Researcher: The target is an SLH domain-containing protein from Eubacteriales.

Target sequence: MKKFSPDSYITRGALVTALGRMAELDTNKYTTSSFTDIKAGTTYSPYIEWACEEGIIKGISNDKFAPNRPITREEVALILQNYANATYYKLPITREMTTYADASSISSPYKDAVNAMQQAGIMMGGSNHMFNPKSYTTRAEVSSMLHRFIKLTIDPATAQGWEIDDSGQWLYYKEGLMVANKWLQIDDKWYYFNADGSLAKSTLVDGYEVDENGMRKDK

Starting minibinder: DFEKLFKEFKDDPLGAAMLIFYLITRHPEFREFVLEVLKKNPNISVDELFKLVKEFYEKKEKQ

The two are predicted to dock like this:
Amino acid sequence: MKKFSPDSYITRGALVTALGRMAELDTNKYTTSSFTDIKAGTTYSPYIEWACEEGIIKGISNDKFAPNRPITREEVALILQNYANATYYKLPITREMTTYADASSISSPYKDAVNAMQQAGIMMGGSNHMFNPKSYTTRAEVSSMLHRFIKLTIDPATAQGWEIDDSGQWLYYKEGLMVANKWLQIDDKWYYFNADGSLAKSTLVDGYEVDENGMRKDK
Amino acid sequence: DFEKLFKEFKDDPLGAAMLIFYLITRHPEFREFVLEVLKKNPNISVDELFKLVKEFYEKKEKQ
């Protein structure tokens, strides 16, 4: 078993192997390989064949899988949707859908999954409302997405409130909508959210100073 | 077998999250346990939650 690092990118092969182990896959049913870069009979070969057959992930071409390539964000979205389906969990709609600035860069097979992740509150964009569909995903980032999944299965209301976006910026969701262009009082403290939803920090807004944590200073 | 998976994913936050998700969607007793944990500690990490879920599983198996 390879050592895991939260900051390393997760590979395509590693993720599908983990999913296959969780699904208690009967590896005897998957004895051949459709991909020239995957040797039949290796430990991970059955999981790759299974995942492609189930539509969890796709090869990069008709005959290549690229098991050691880091996984992209749009690929993670599809995997998470398929994982929810495989576990019979119906993804909730807890946030209103918005169009990402880079929506045209999301490949067609992933568009529905990316939308589902946004509406469920599992994946969101970062700076400038970008989804970044082709960016690689770290192990820690996927773990955080699954953590949101866990919370949602318990209480859909966990999709509301404070959230950290992909750029590390604090956002606030109220009744499914990202708070933007306004002051909001949260737990008796005032905060300002910029046009892009980001929390204003260490600056002056409407004549009021906000500190490093975004809290408005009293006069 | 869950016992083997708990050992395998001990130092794998992604595998840990996946196992927790699988358990809470398929097994109501794990769902109820995780609900109680999240009520007490809403910001609990995946690693700590995994530890508690593992302890819950082990306690249940002794009964």

All structures and binding effects here are computed estimates, untested by experiment.

If the binder carried D12T and M18H, would it lose grip on the target?

Modeller: Yes, its predicted grip would loosen. The edits remove a loop charge and put a polar ring in helix 2. Neither version settles into a reliable pose, so contacts cannot explain the drop. The start remains the working design.

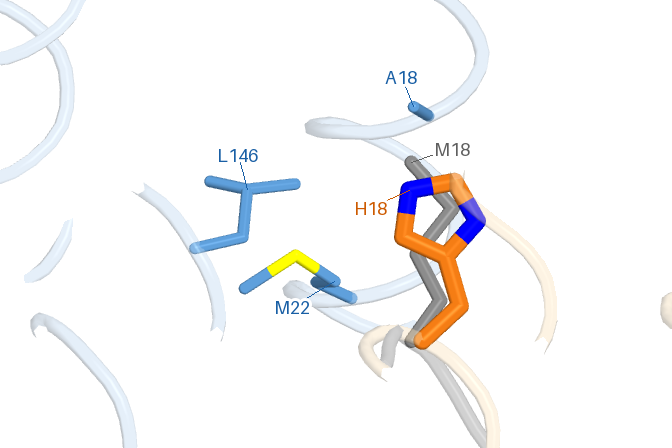
M18H near target A18, M22 and L146, with the old binder overlaid on the new pose (old side chain gray, new orange, target blue). Dashes in these pictures mark polar contacts in a single prediction; the text counts only contacts that most of the models share.

Researcher: After E8Y and D12W, how well does the binder bind?

Modeller: Probably less well than before. Aromatic rings replace two acids, in helix 1 and the following loop. There is still no dependable pose to interpret, and both edits are dropped.

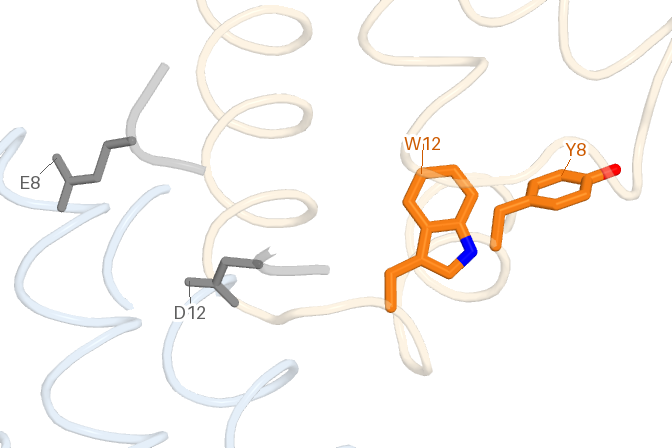
E8Y and D12W, with the old binder overlaid on the new pose and no target residue near enough to draw.

Researcher: Classify G15M with K39R as affinity-enhancing, affinity-reducing or neutral.

Modeller: Affinity-enhancing, by prediction, and a credible pose emerges. In helix 2, M15 packs against target A18, offering a hydrophobic side chain where glycine had none. In helix 3, R39 forms a salt bridge with target D155. Either could be responsible, and both enter the working design.

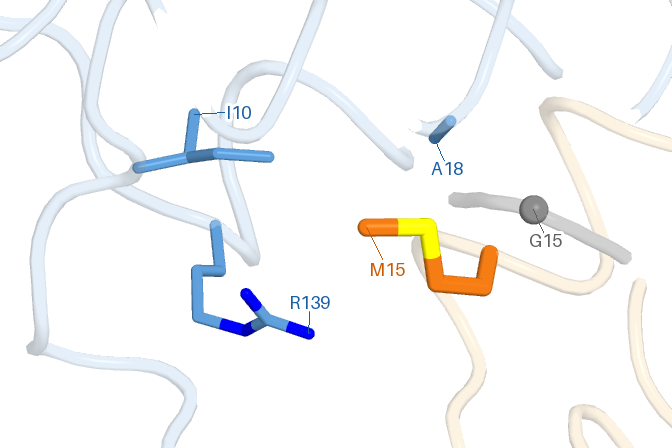
G15M with target I10, A18 and R139.

Researcher: Does the E8H variant hold the target more tightly?

Modeller: Seemingly not; its predicted grip loosens. Binder E8 forms a salt bridge with target R21, and with histidine the pose becomes uncertain again. A mostly neutral ring cannot supply that negative charge, which suggests the pairing helps position helix 1. E8 stays.

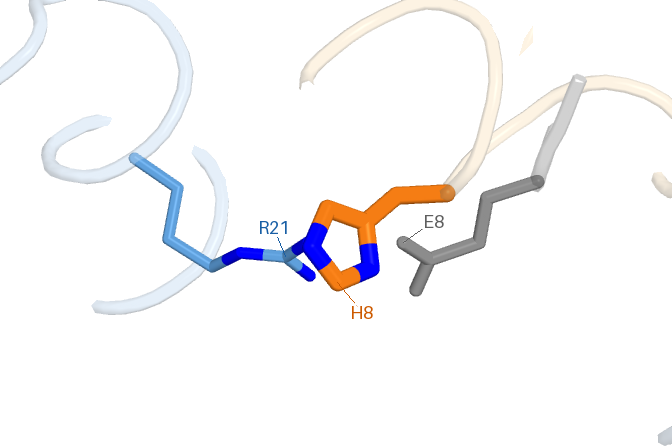
E8H near target R21, with the variant overlaid on the earlier pose.

Researcher: What happens to binding when the binder carries F21L?

Modeller: Binding probably improves. In helix 2, phenylalanine lies against target L80, Y83, L146 and F149. Leucine keeps Y83 and F149, gives up the two leucines and picks up I150. A smaller side chain that is still hydrophobic may seat the helix more comfortably. F21L is carried forward.

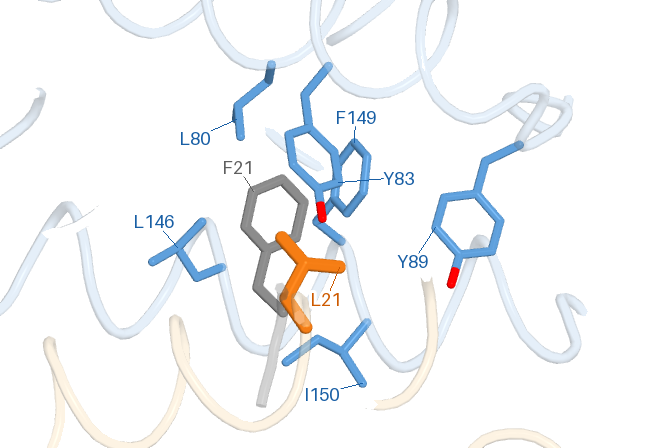
F21L among target L80, Y83, Y89, L146, F149 and I150.

Researcher: What is the expected outcome of F2D with I24Y?

Modeller: Probably much diminished binding, and the pose is no longer reliable. Binder F2 only grazes target M22 and E24, whereas I24 in helix 2 packs against target I150 and I154 and makes a backbone hydrogen bond to Y89. Tyrosine may be too bulky there, though the new charge in helix 1 could also hurt. Neither is kept.

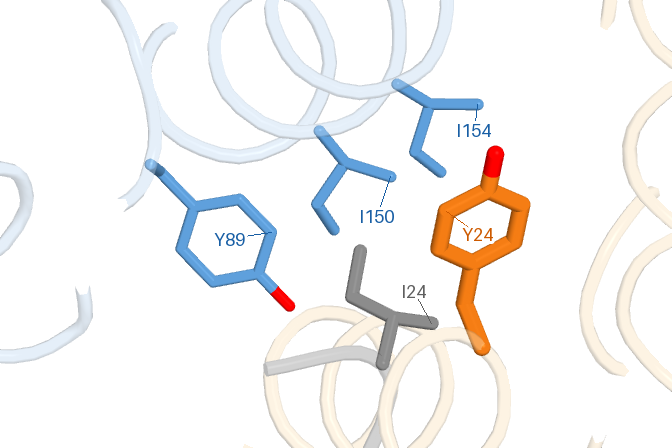
I24Y with target Y89, I150 and I154.

Researcher: With L35K and V46L, would the binder lose grip?

Modeller: No, its modelled grip would tighten. In helix 3, L35 touches target I154 and D155, while K35 touches just I154. In helix 4, either residue at 46 rests on target H147. Binder L38 gains target T158, but M18 loses target L15 and the R39 salt bridge disappears. These mixed changes don't clearly explain the gain. Both edits join the working design.

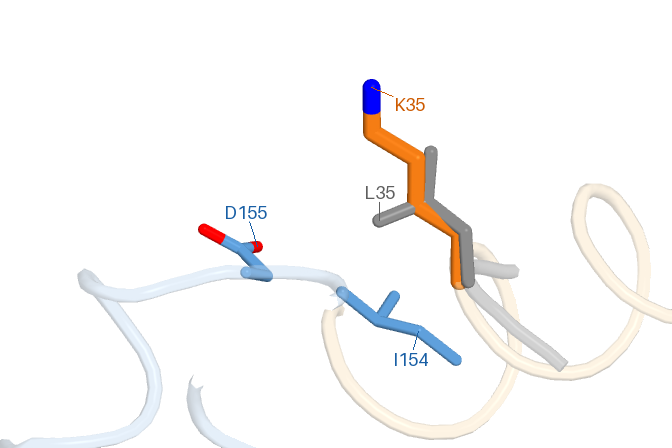
L35K beside target I154 and D155.

Researcher: After L14I and N43H, how well does it bind?

Modeller: Probably better than before. In helix 2, I14 retains leucine's contacts with target R139, V142 and S143 and adds F4. In the loop after helix 3, N43 only brushes the target, whereas H43 packs on target G161 and hydrogen-bonds to the W162 backbone.

Binder F9 also gains target R21, and M15 gains R21 and M22, while binder L21 loses target Y83 and I24 loses Y89 and I150. Better anchoring at both ends of the site may outweigh those losses. The pair is kept, with the credit undivided.

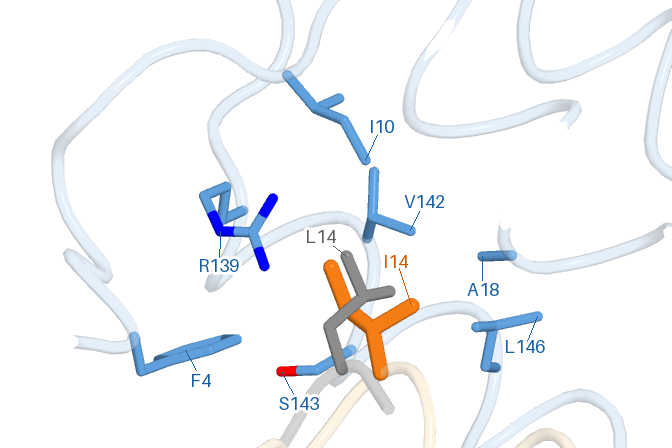
L14I among target F4, I10, A18, R139, V142, S143 and L146.

Researcher: How would you classify I14M with L21D?

Modeller: Strongly affinity-reducing in the prediction, and the pose shifts. Binder M14 trades target F4 and S143 for I10 and A18. D21 loses target Y89 and sets a charge against hydrophobic F149 and I150, a plausible cost, though not an isolated one. Binder M15, M18 and T25 lose target M22, Y83 and Y89, respectively. Both edits are discarded.

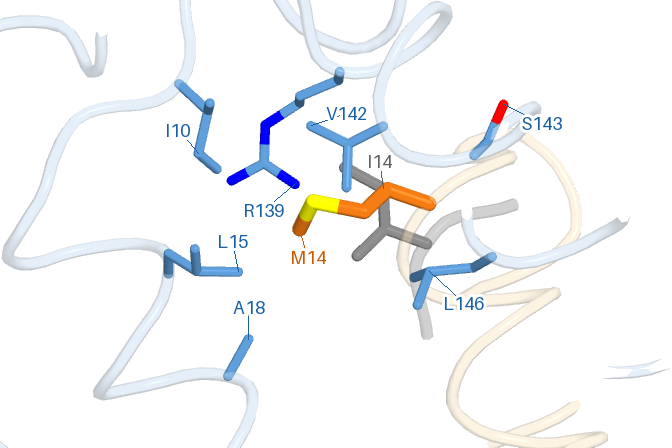
I14M among target I10, L15, A18, R139, V142, S143 and L146.

Researcher: Do M18L and I44V give a tighter hold?

Modeller: Seemingly not; the predicted grip stays similar. Like methionine, binder L18 packs on target L19, M22 and L146, but it swaps Y83 for A18. Loop residue 44 hydrogen-bonds to target H147 through its backbone, which valine preserves. Binder R31 gains a hydrogen bond to the target I154 backbone and H43 reaches target E163, without evident benefit. The working design stands.

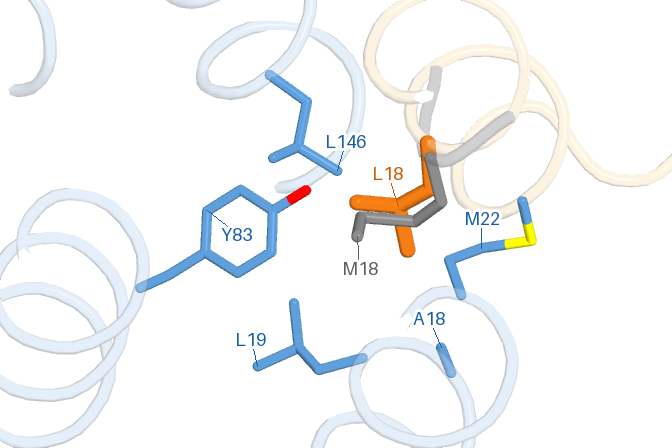
M18L with target A18, L19, M22, Y83 and L146.

Researcher: What happens to binding with A17V and P42T?

Modeller: It probably deteriorates sharply. In helix 2, A17 touches target L146, and valine adds I150. In the loop, T42 keeps proline's backbone hydrogen bond to target K151 and adds T158. Yet binder M15, M18 and L21 lose target M22, Y83 and Y89, respectively. Valine may wedge the helix away, or losing proline may slacken the loop. Neither is retained.

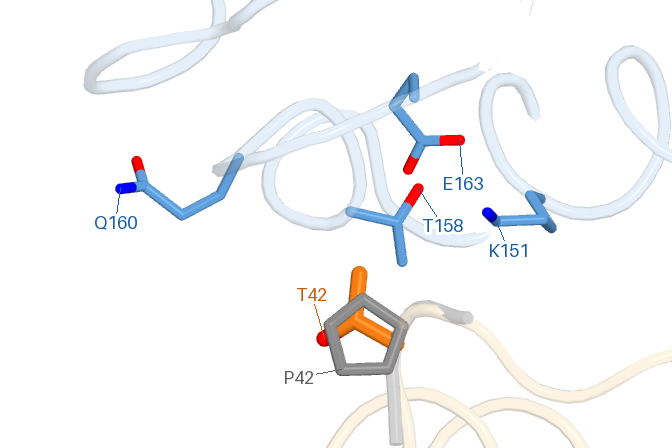
P42T with target K151, T158, Q160 and E163.

Researcher: What outcome is expected for F9Y with Y22K?

Modeller: Probably diminished binding. In helix 1, F9 packs on target R21 and M22, which tyrosine hardly reaches. In helix 2, K22 still touches target M22 and E24, turning tyrosine's hydrogen bond with E24 into a salt bridge. However, binder I14 loses target F4, and M15 loses R21 and M22. The charge pair apparently cannot offset the looser packing, so F9 and Y22 remain.

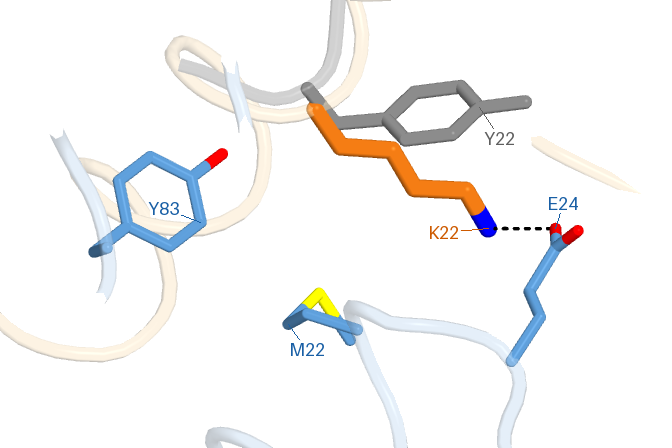
Y22K beside target M22, E24 and Y83.

Researcher: Would M18L alone cost the binder its grip?

Modeller: No, its predicted grip stays about the same. Leucine again exchanges target Y83 for A18 while holding L19, M22 and L146. This patch seems to accept either hydrophobic side chain, and I44V was probably close to neutral earlier. The working design keeps M18.

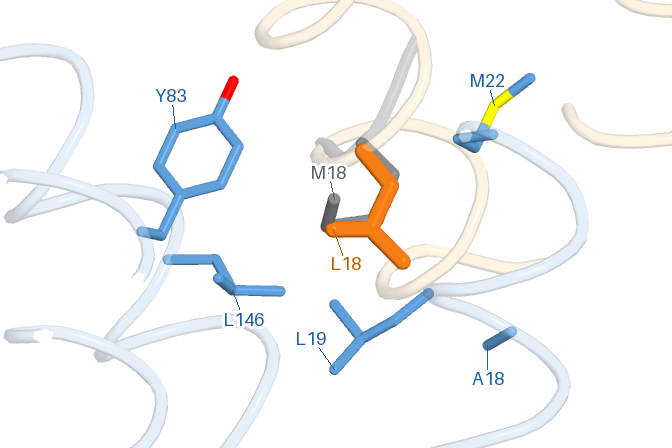
M18L among target A18, L19, M22, Y83 and L146.

Researcher: After Y22K and I24A, how well does it bind?

Modeller: Probably far less well. Binder K22 again pairs with target E24, while A24 scarcely reaches target I154, where isoleucine packed. Binder M15 loses target M22 and K35 loses I154, although I14 gains target L146 and T25 gains a backbone hydrogen bond to Y89. The steeper drop than with F9Y and Y22K hints that position 24 needs hydrophobic bulk, but neither edit is isolated. Both are dropped.

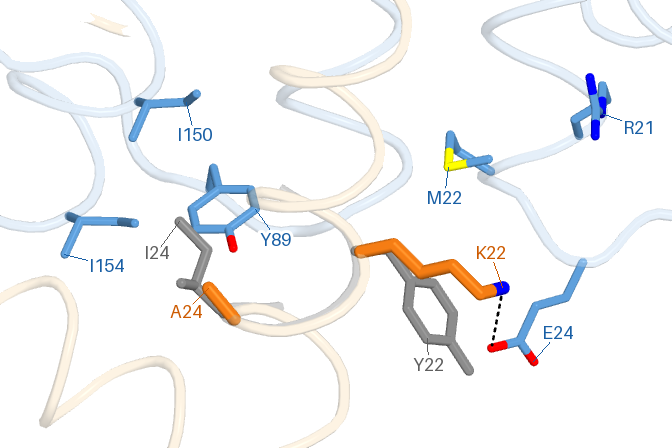
Y22K and I24A with target R21, M22, E24, Y89, I150 and I154.

Researcher: How would you classify M18R?

Modeller: Strongly affinity-reducing, according to the prediction. Arginine packs on target A18, L19 and M22 and hydrogen-bonds to Y83 and the L19 backbone. But it loses L146, and binder M15 loses target M22. Since leucine is tolerated, the likely problem is burying a charge in a hydrophobic patch, a cost these hydrogen bonds don't appear to repay. M18 stays.

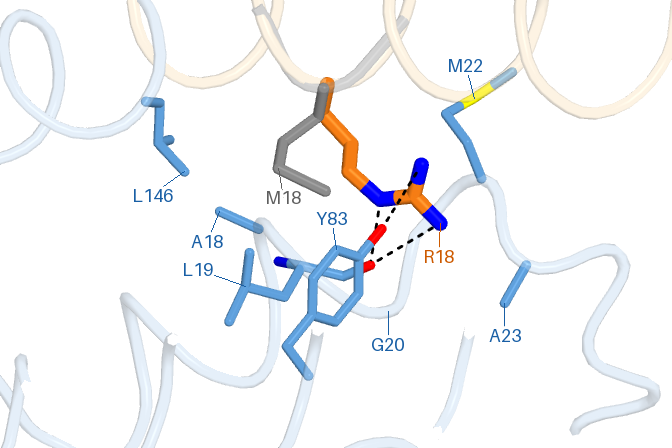
M18R among target A18, L19, G20, M22, A23, Y83 and L146.

Researcher: Do E8A and I44M make it hold more tightly?

Modeller: Seemingly not; the modelled grip loosens. Binder A8 forfeits the salt bridge with target R21 and only skims target M1. M44 preserves the backbone hydrogen bond to target H147, while binder M15 loses target M22. Given E8H, the missing charge is the likelier cause. Neither edit is adopted.

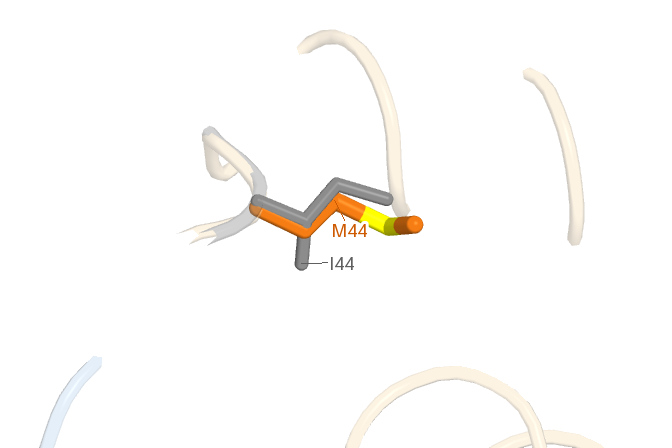
I44M, with no target residue near enough to draw.

Researcher: Which design is best overall?

Modeller: The working design from round eight, carrying L14I, G15M, F21L, L35K, K39R, N43H and V46L. It has a confident modelled interface and is predicted to bind far better than the start.

Final sequence: DFEKLFKEFKDDPIMAAMLILYLITRHPEFREFVKEVLRKNPHISLDELFKLVKEFYEKKEKQ

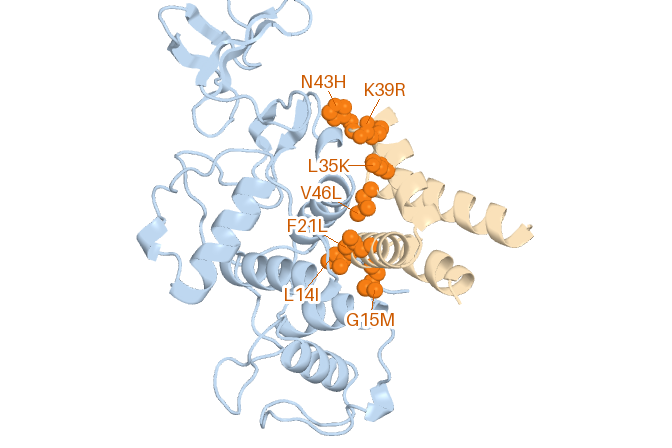
The final complex, with the target pale blue, the binder pale orange and side chains changed from the start as orange spheres.

Researcher: What does this target want from a binder?

Modeller: The predictions favor a hydrophobic face on binder helix 2. That means isoleucine at 14 against target F4 and V142, methionine at 15 against A18 and M22, and methionine or leucine at 18 against L19, M22 and L146. Leucine at 21 suits target F149 and I150, and isoleucine at 24 suits I154. Small A17 and aromatic F9 and Y22 look worth keeping, though they changed only in pairs.

Around that face, the final model pairs binder E8 with target R21, D12 with R139, R26 with E24, and R39 with D155, with E8 the best supported. Helix 3 covers target I154, and binder P42, H43 and I44 hydrogen-bond to target K151, W162 and H147.

The predictions argue against losing the acid at binder position 8 or placing a positive charge at 18. Less certainly, they disfavor an acid at 21 and a much larger or smaller residue at 24. New polar contacts seem a poor trade when they disturb the hydrophobic packing.